Changes to a minibinder against phosphoglycerate mutase

The target is phosphoglycerate mutase from Desulfovibrionaceae, possibly a single domain of it.

Target sequence: MIVLIRHGEIEGGKGRAVGQINLPLSEKGLTQAAQLADSLSTFQPRRIYCSPLTRTVQTVSFIEKRCSLKAIHVPEIKEINLGEWEGIDFAELKERSPQDYQKRGEDIAGFRAPGGENFNDLEQRVSSFLDSLDDKEPVIAVTHAGVIRTVLHIVLDFPLDNIFRMKPDYCHATVIARNKRGFSLQAYNLPPTSGLGDHLLTLMPD

Starting binder: MSLIEKFVKRVSKYANEIMKEEGIPYNAMVKQLARVEVLLKYGPSDNDEATKASKEEIKEYLKEELLKEAKKAQ

Modelled complex:
Amino acid sequence: MIVLIRHGEIEGGKGRAVGQINLPLSEKGLTQAAQLADSLSTFQPRRIYCSPLTRTVQTVSFIEKRCSLKAIHVPEIKEINLGEWEGIDFAELKERSPQDYQKRGEDIAGFRAPGGENFNDLEQRVSSFLDSLDDKEPVIAVTHAGVIRTVLHIVLDFPLDNIFRMKPDYCHATVIARNKRGFSLQAYNLPPTSGLGDHLLTLMPD
Amino acid sequence: MSLIEKFVKRVSKYANEIMKEEGIPYNAMVKQLARVEVLLKYGPSDNDEATKASKEEIKEYLKEELLKEAKKAQ
């Protein structure tokens, strides 16, 4: 069982291109991360992974304390690199570069901001992460919306251009399981509320 | 409002006061890194019990963490 968790809400990110720009958790994001760790109750992962970005490291620190485990930092699960778009308001990008903004909307999978990644690039490094995982369960990975969407694309085999139809929320958990035929989706976007840990225990394979 | 949320808001107020008093320029990263450490040490946990640490104890620890993080950000 692999439990993918989106980091908590960030400071100053709304309406901006946020990829690998290193923004901290907001006050609300800090509350979400602490509540997420409490919601795990008795659930004990064998290993914890996290993206090395500050927002994911801050989120995972509460899980590390609860579970008495140190997270392994995994660069492969960093958010998509948005290059020169990083930190810029999307309304401003649309005004400055309407053709590039339109190209992004027309080719979500292939569009690459200058100096950045596209979702095909992200899929390659996310696939590498999934292939590196041992079947020995359970694991928690604290990561980003783009990464979780990419995992869901891999598991469910929907077109990469449809990736934004998946909307993982802050500190919500998405659960996948490896079996002989590949991966299956066990649960999508579970909230960080009372009973989350018990729910995860019910999803564990026999 | 949850105990965790109330505590986070209180620590945020203390962080603003201390940063002003110590002459630490505003930096969201410095402030948040210090608040994470304070919440890890003093924050409410599984029993939903409020921390019993004094305002002075929390502020002293928060000041230590803010100064440490500010030096790293130089």

All structures here are predicted, and every outcome comes from scoring their interfaces, with nothing measured in the laboratory.

Round 1 changes the binder by Ala50Gly, and the variant scores far above the start. Neither residue at this loop position keeps any contact with the target. Elsewhere, binder Gln32 gains a backbone hydrogen bond with target Gln58 and stops resting against target Leu25, while binder Val8 leaves target Leu30. Glycine may let the loop settle differently, but the contacts do not explain so large a gain. This becomes the working design.

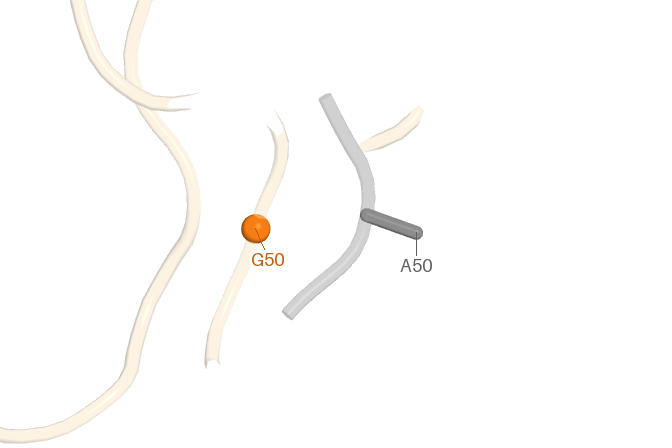
Ala50Gly, with the old side chain gray and the new residue orange; target residues, blue in close-ups, are too distant to appear here. Only one of the repeated predictions is pictured each time, with dashes for its possible hydrogen bonds; the discussion ignores those that don't recur across predictions.

Round 2, Lys9Arg/Met29Val, scores far below the working design and is discarded. Binder position 9 only grazes target Glu27 with either side chain. In the binder's second helix, Met29 lies against target Leu23, Pro24 and Thr54, whereas the shorter valine reaches only Pro24. Binder Gln32 and Leu33 also lose contacts with target Gln58. Lost reach at 29 is a likely cause, though the changes are not separated.

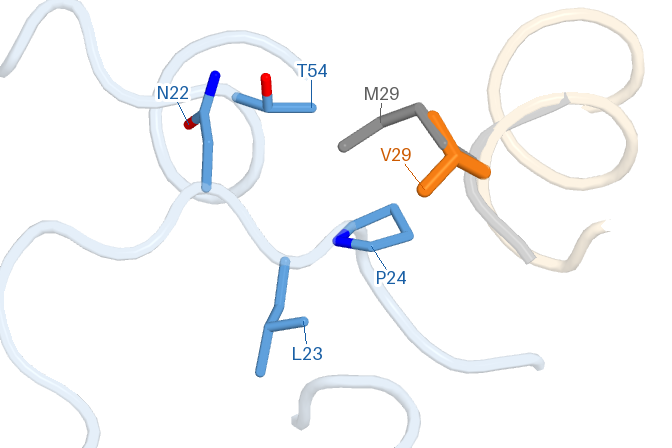
Met29Val beside target Asn22, Leu23, Pro24 and Thr54.

Met29Asp/Gln32Phe, in round 3, also lands far below the working design. Aspartate holds none of methionine's contacts. Phenylalanine cannot replace glutamine's hydrogen bond to the backbone of target Leu25, and in a shifted pose it meets target Leu30, Gln58 and Ser61. Either loss could be responsible, and neither change is kept.

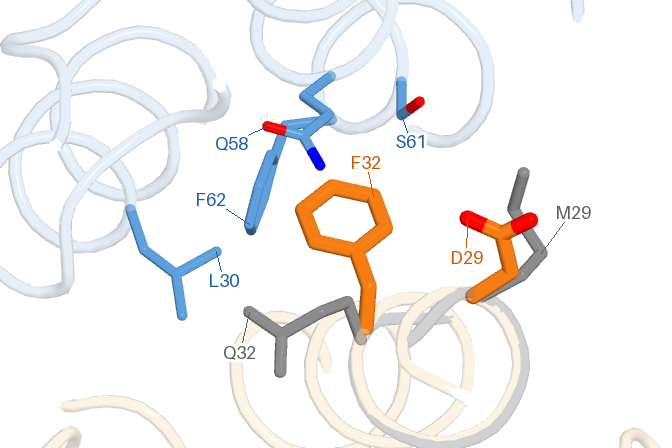
Met29Asp/Gln32Phe near target Leu30, Gln58, Ser61 and Phe62, with the old binder laid onto the new pose.

In round 4, Leu39Ile scores below the working design and is dropped. Both side chains, on the binder's second helix, touch target Leu30 and Phe62. Since the partners are unchanged, the cause may be shape: isoleucine branches closer to the backbone and may fit this hydrophobic patch less snugly.

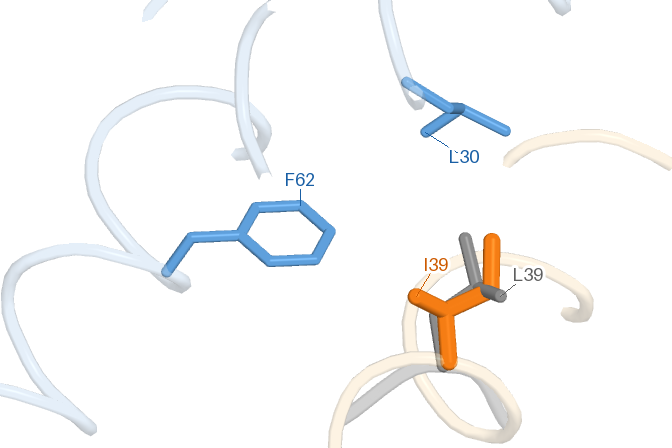
Leu39Ile with target Leu30 and Phe62.

Round 5 tries Ile4Asn, which scores far below the working design. From the binder's first helix, isoleucine leans on target Ala34, Gln35 and Asp38. With asparagine, the binder cannot be placed reliably, so there are no new contacts to read. A polar amide probably substitutes poorly for nonpolar contact with this target helix. Ile4 stays.

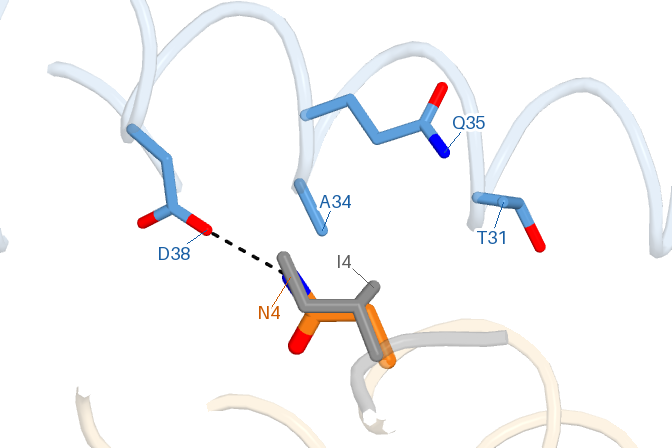
Ile4Asn and target Thr31, Ala34, Gln35 and Asp38.

Round 6 tries Leu33Asn, which scores above the working design. Leucine, in the binder's second helix, simply rests against target Gln58, while asparagine hydrogen-bonds to it. Binder Gln32 meanwhile gives up its backbone hydrogen bond with that residue. Pairing an amide with an amide plausibly suits this polar spot, and the change joins the working design.

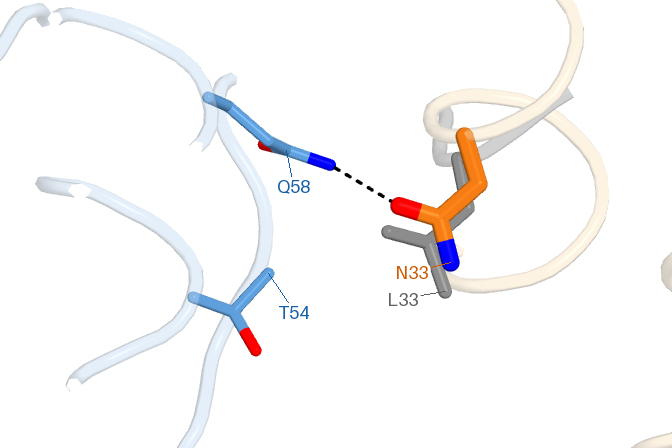
Leu33Asn next to target Thr54 and Gln58.

With Leu40Val, round 7 scores about level with the working design, so leucine remains. Valine still touches target Ser61, Phe62 and Lys65, though the backbone hydrogen bond to Lys65 goes. Binder Met29 picks up target Asn22, and binder Ser2 loses its hydrogen bond to target Gln35. A smaller hydrophobic side chain seems sufficient here.

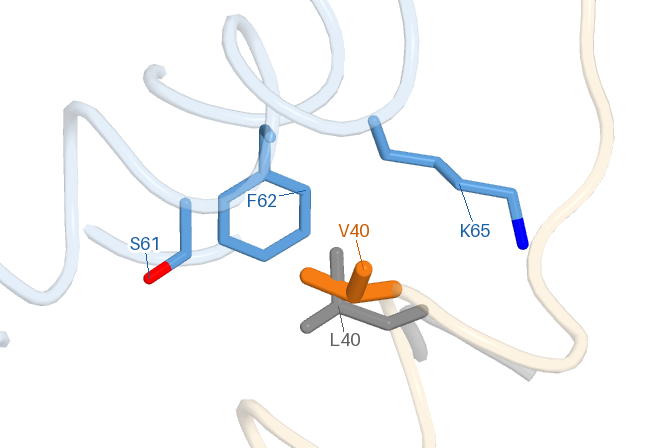
Leu40Val with target Ser61, Phe62 and Lys65.

Ile4Val, in round 8, scores about the same as the working design and is not adopted. Valine touches target Thr31 in place of Ala34, Gln35 and Asp38. Binder Asp46 trades its backbone hydrogen bond with target Asp38 for a salt bridge to target Arg66. Set beside the asparagine result, this suggests that nonpolar character matters more than exact size at position 4.

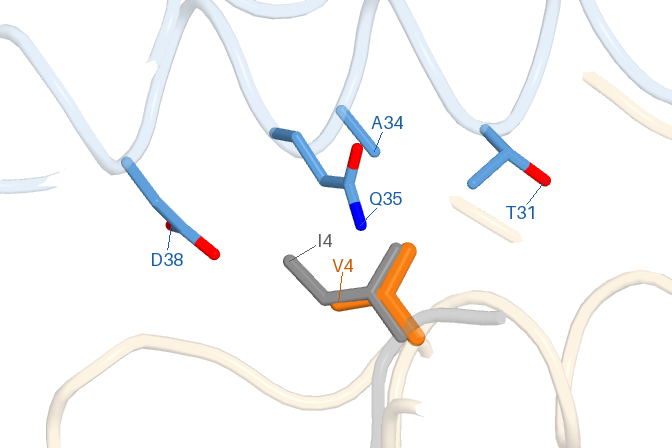
Ile4Val beside target Thr31, Ala34, Gln35 and Asp38.

Round 9 makes Tyr26His and roughly ties with the working design. Tyrosine, in a binder loop, only brushes target Glu11, and histidine has no lasting contact, so there is apparently little to lose. Tyrosine is retained.

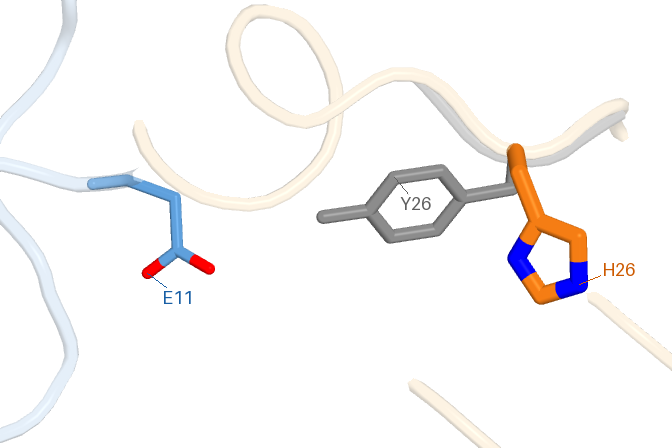
Tyr26His near target Glu11.

Ala28Gly scores below the working design in round 10 and is left behind. Both residues make only glancing contact with target Glu11 and Pro24, so the contacts offer no explanation. Unlike position 50, this position lies in a binder helix, which glycine's flexibility may destabilize.

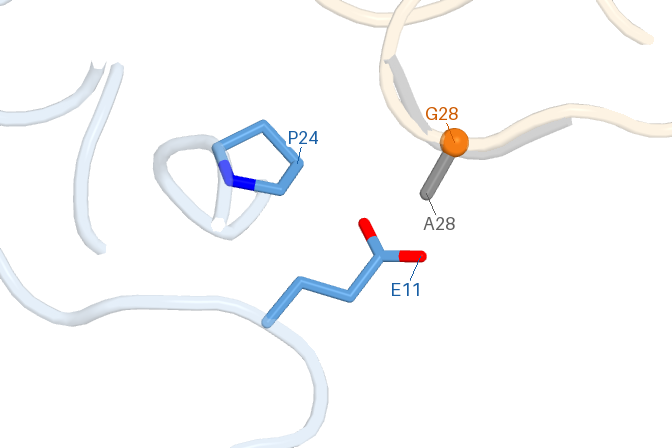
Ala28Gly near target Glu11 and Pro24.

Round 11 combines Ile4Leu/Arg35Ile and scores on a par with the working design, which stays as it is. Binder Leu4 covers target Thr31, Ala34 and Gln35. In the second helix, binder Ile35 keeps arginine's contact with target Leu30 but loses the salt bridge to target Glu27. Among other shifts, binder Ser12 settles against Glu27 and binder Val36 leaves target Phe62. The salt bridge looks dispensable, although gains and losses could be cancelling.

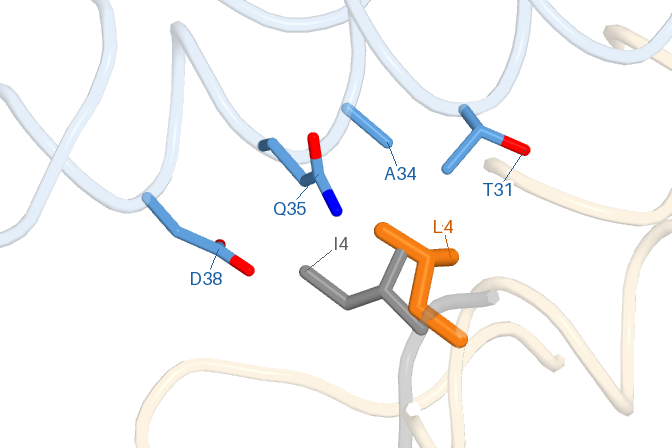
Ile4Leu with target Thr31, Ala34, Gln35 and Asp38.

Round 12 combines Gln32Ser/Arg35Leu and scores above the working design. Serine preserves glutamine's contact with target Pro24 and its hydrogen bond to the backbone of target Leu25, and adds a hydrogen bond to target Gln58. Leucine lies against target Leu30 without arginine's salt bridge. Binder Ser12 and Ala28 gain contact with target Glu27 and Glu11, respectively. A small hydroxyl linking polar groups and a leucine meeting a leucine are both plausible benefits, but neither is isolated. Both changes are carried forward.

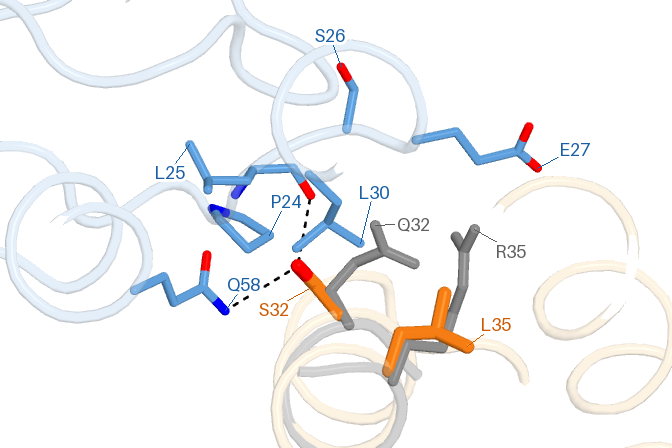
Gln32Ser/Arg35Leu among target Pro24, Leu25, Ser26, Glu27, Leu30 and Gln58.

Leu35Phe/Ser45Thr, in round 13, falls far below the working design and is discarded. Beforehand, binder Leu35 sits against target Leu30 and binder Ser45, in a loop, hardly reaches target Asp38. Afterwards the prediction gives no dependable placement. The aromatic ring may be too bulky beside Leu30, though threonine could share the blame.

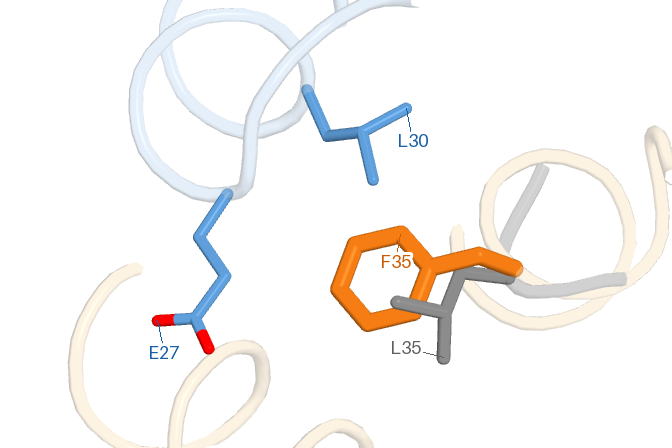
Leu35Phe near target Glu27 and Leu30, with the variant laid onto the earlier design's pose.

In round 14, Lys31Arg/Asp46Ser scores about even with the working design and is not kept. Arginine preserves lysine's salt bridge from the second helix to target Glu27. In the loop, serine removes a negative charge near target Asp38 and hydrogen-bonds to it, while the backbone bond remains. This looks favorable, and the contacts do not explain why it brings no gain.

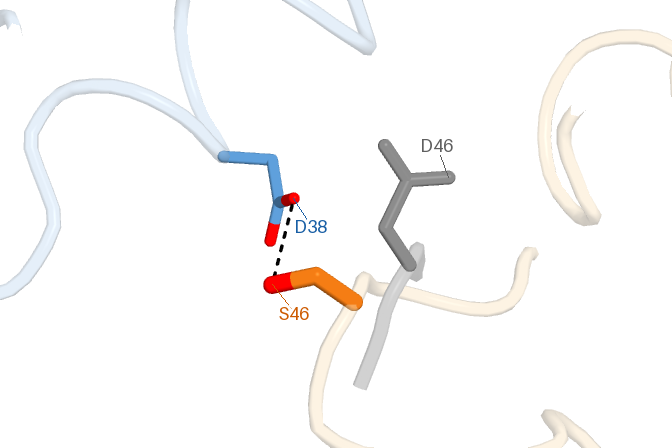
Asp46Ser beside target Asp38.

Round 15 brings Met29Val/Lys41Arg, scoring below the working design, and both are dropped. Binder position 41 only skims target Lys65 either way. Valine again touches just target Pro24, giving up Asn22 and Thr54, and binder Ala28 moves from target Glu11 to Pro24. The repeat strengthens the inference that methionine's length matters, although it is never replaced alone.

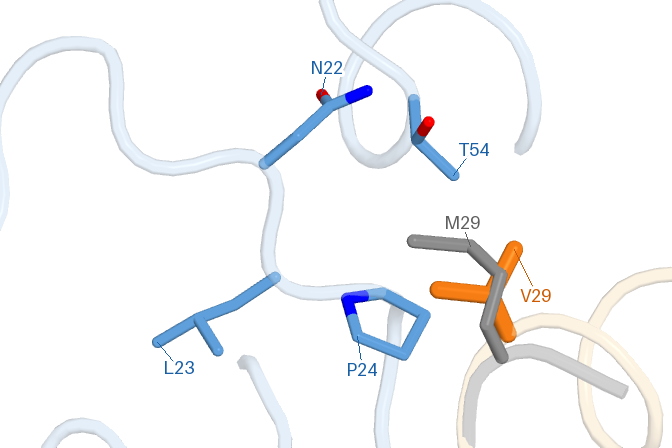
Met29Val with target Asn22, Leu23, Pro24 and Thr54.

Asp46Asn/Asn47Asp, in round 16, scores much like the working design and is not adopted. Binder Asn46 replaces a like-charge encounter with a hydrogen bond and close contact to target Asp38. Binder position 47, previously unengaged, forms a salt bridge to target Arg66. Such loop interactions may add little because water competes for them.

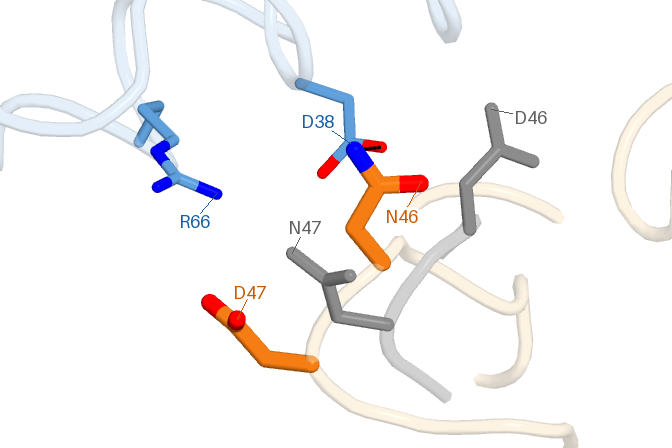
Asp46Asn/Asn47Asp with target Asp38 and Arg66.

The best design overall comes from round 12 and carries Gln32Ser/Leu33Asn/Arg35Leu/Ala50Gly. It scores far above the start, and its interface is predicted with confidence.

Final binder: MSLIEKFVKRVSKYANEIMKEEGIPYNAMVKSNALVEVLLKYGPSDNDEGTKASKEEIKEYLKEELLKEAKKAQ

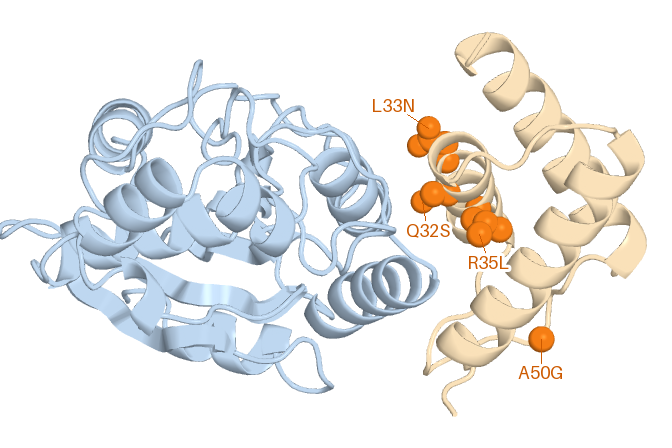
The final complex, with the target pale blue, the binder pale orange and the side chains that differ from the start as orange spheres.

Against this target, the predictions favor a second helix that lays aliphatic side chains over target Leu30 and Phe62: binder Leu35, Val36, Leu39, and leucine or valine at 40. Beside them they favor small polar residues, with binder Ser32 bonding to the backbone of target Leu25, and both Ser32 and Asn33 bonding to target Gln58. The long binder Met29 spans target Asn22, Pro24 and Thr54, and lysine or arginine at 31 pairs with target Glu27. On the first helix, position 4 suits an aliphatic residue facing target Thr31, Ala34 and Gln35. Glycine is favored at binder loop position 50, for reasons the contacts leave open.

The predictions disfavor binder asparagine at 4, glycine at 28 and isoleucine at 39. On the evidence of paired changes only, they also disfavor valine or aspartate at 29 and phenylalanine at 32 or 35. Extra polar contacts from binder positions 46 and 47 bring no predicted advantage.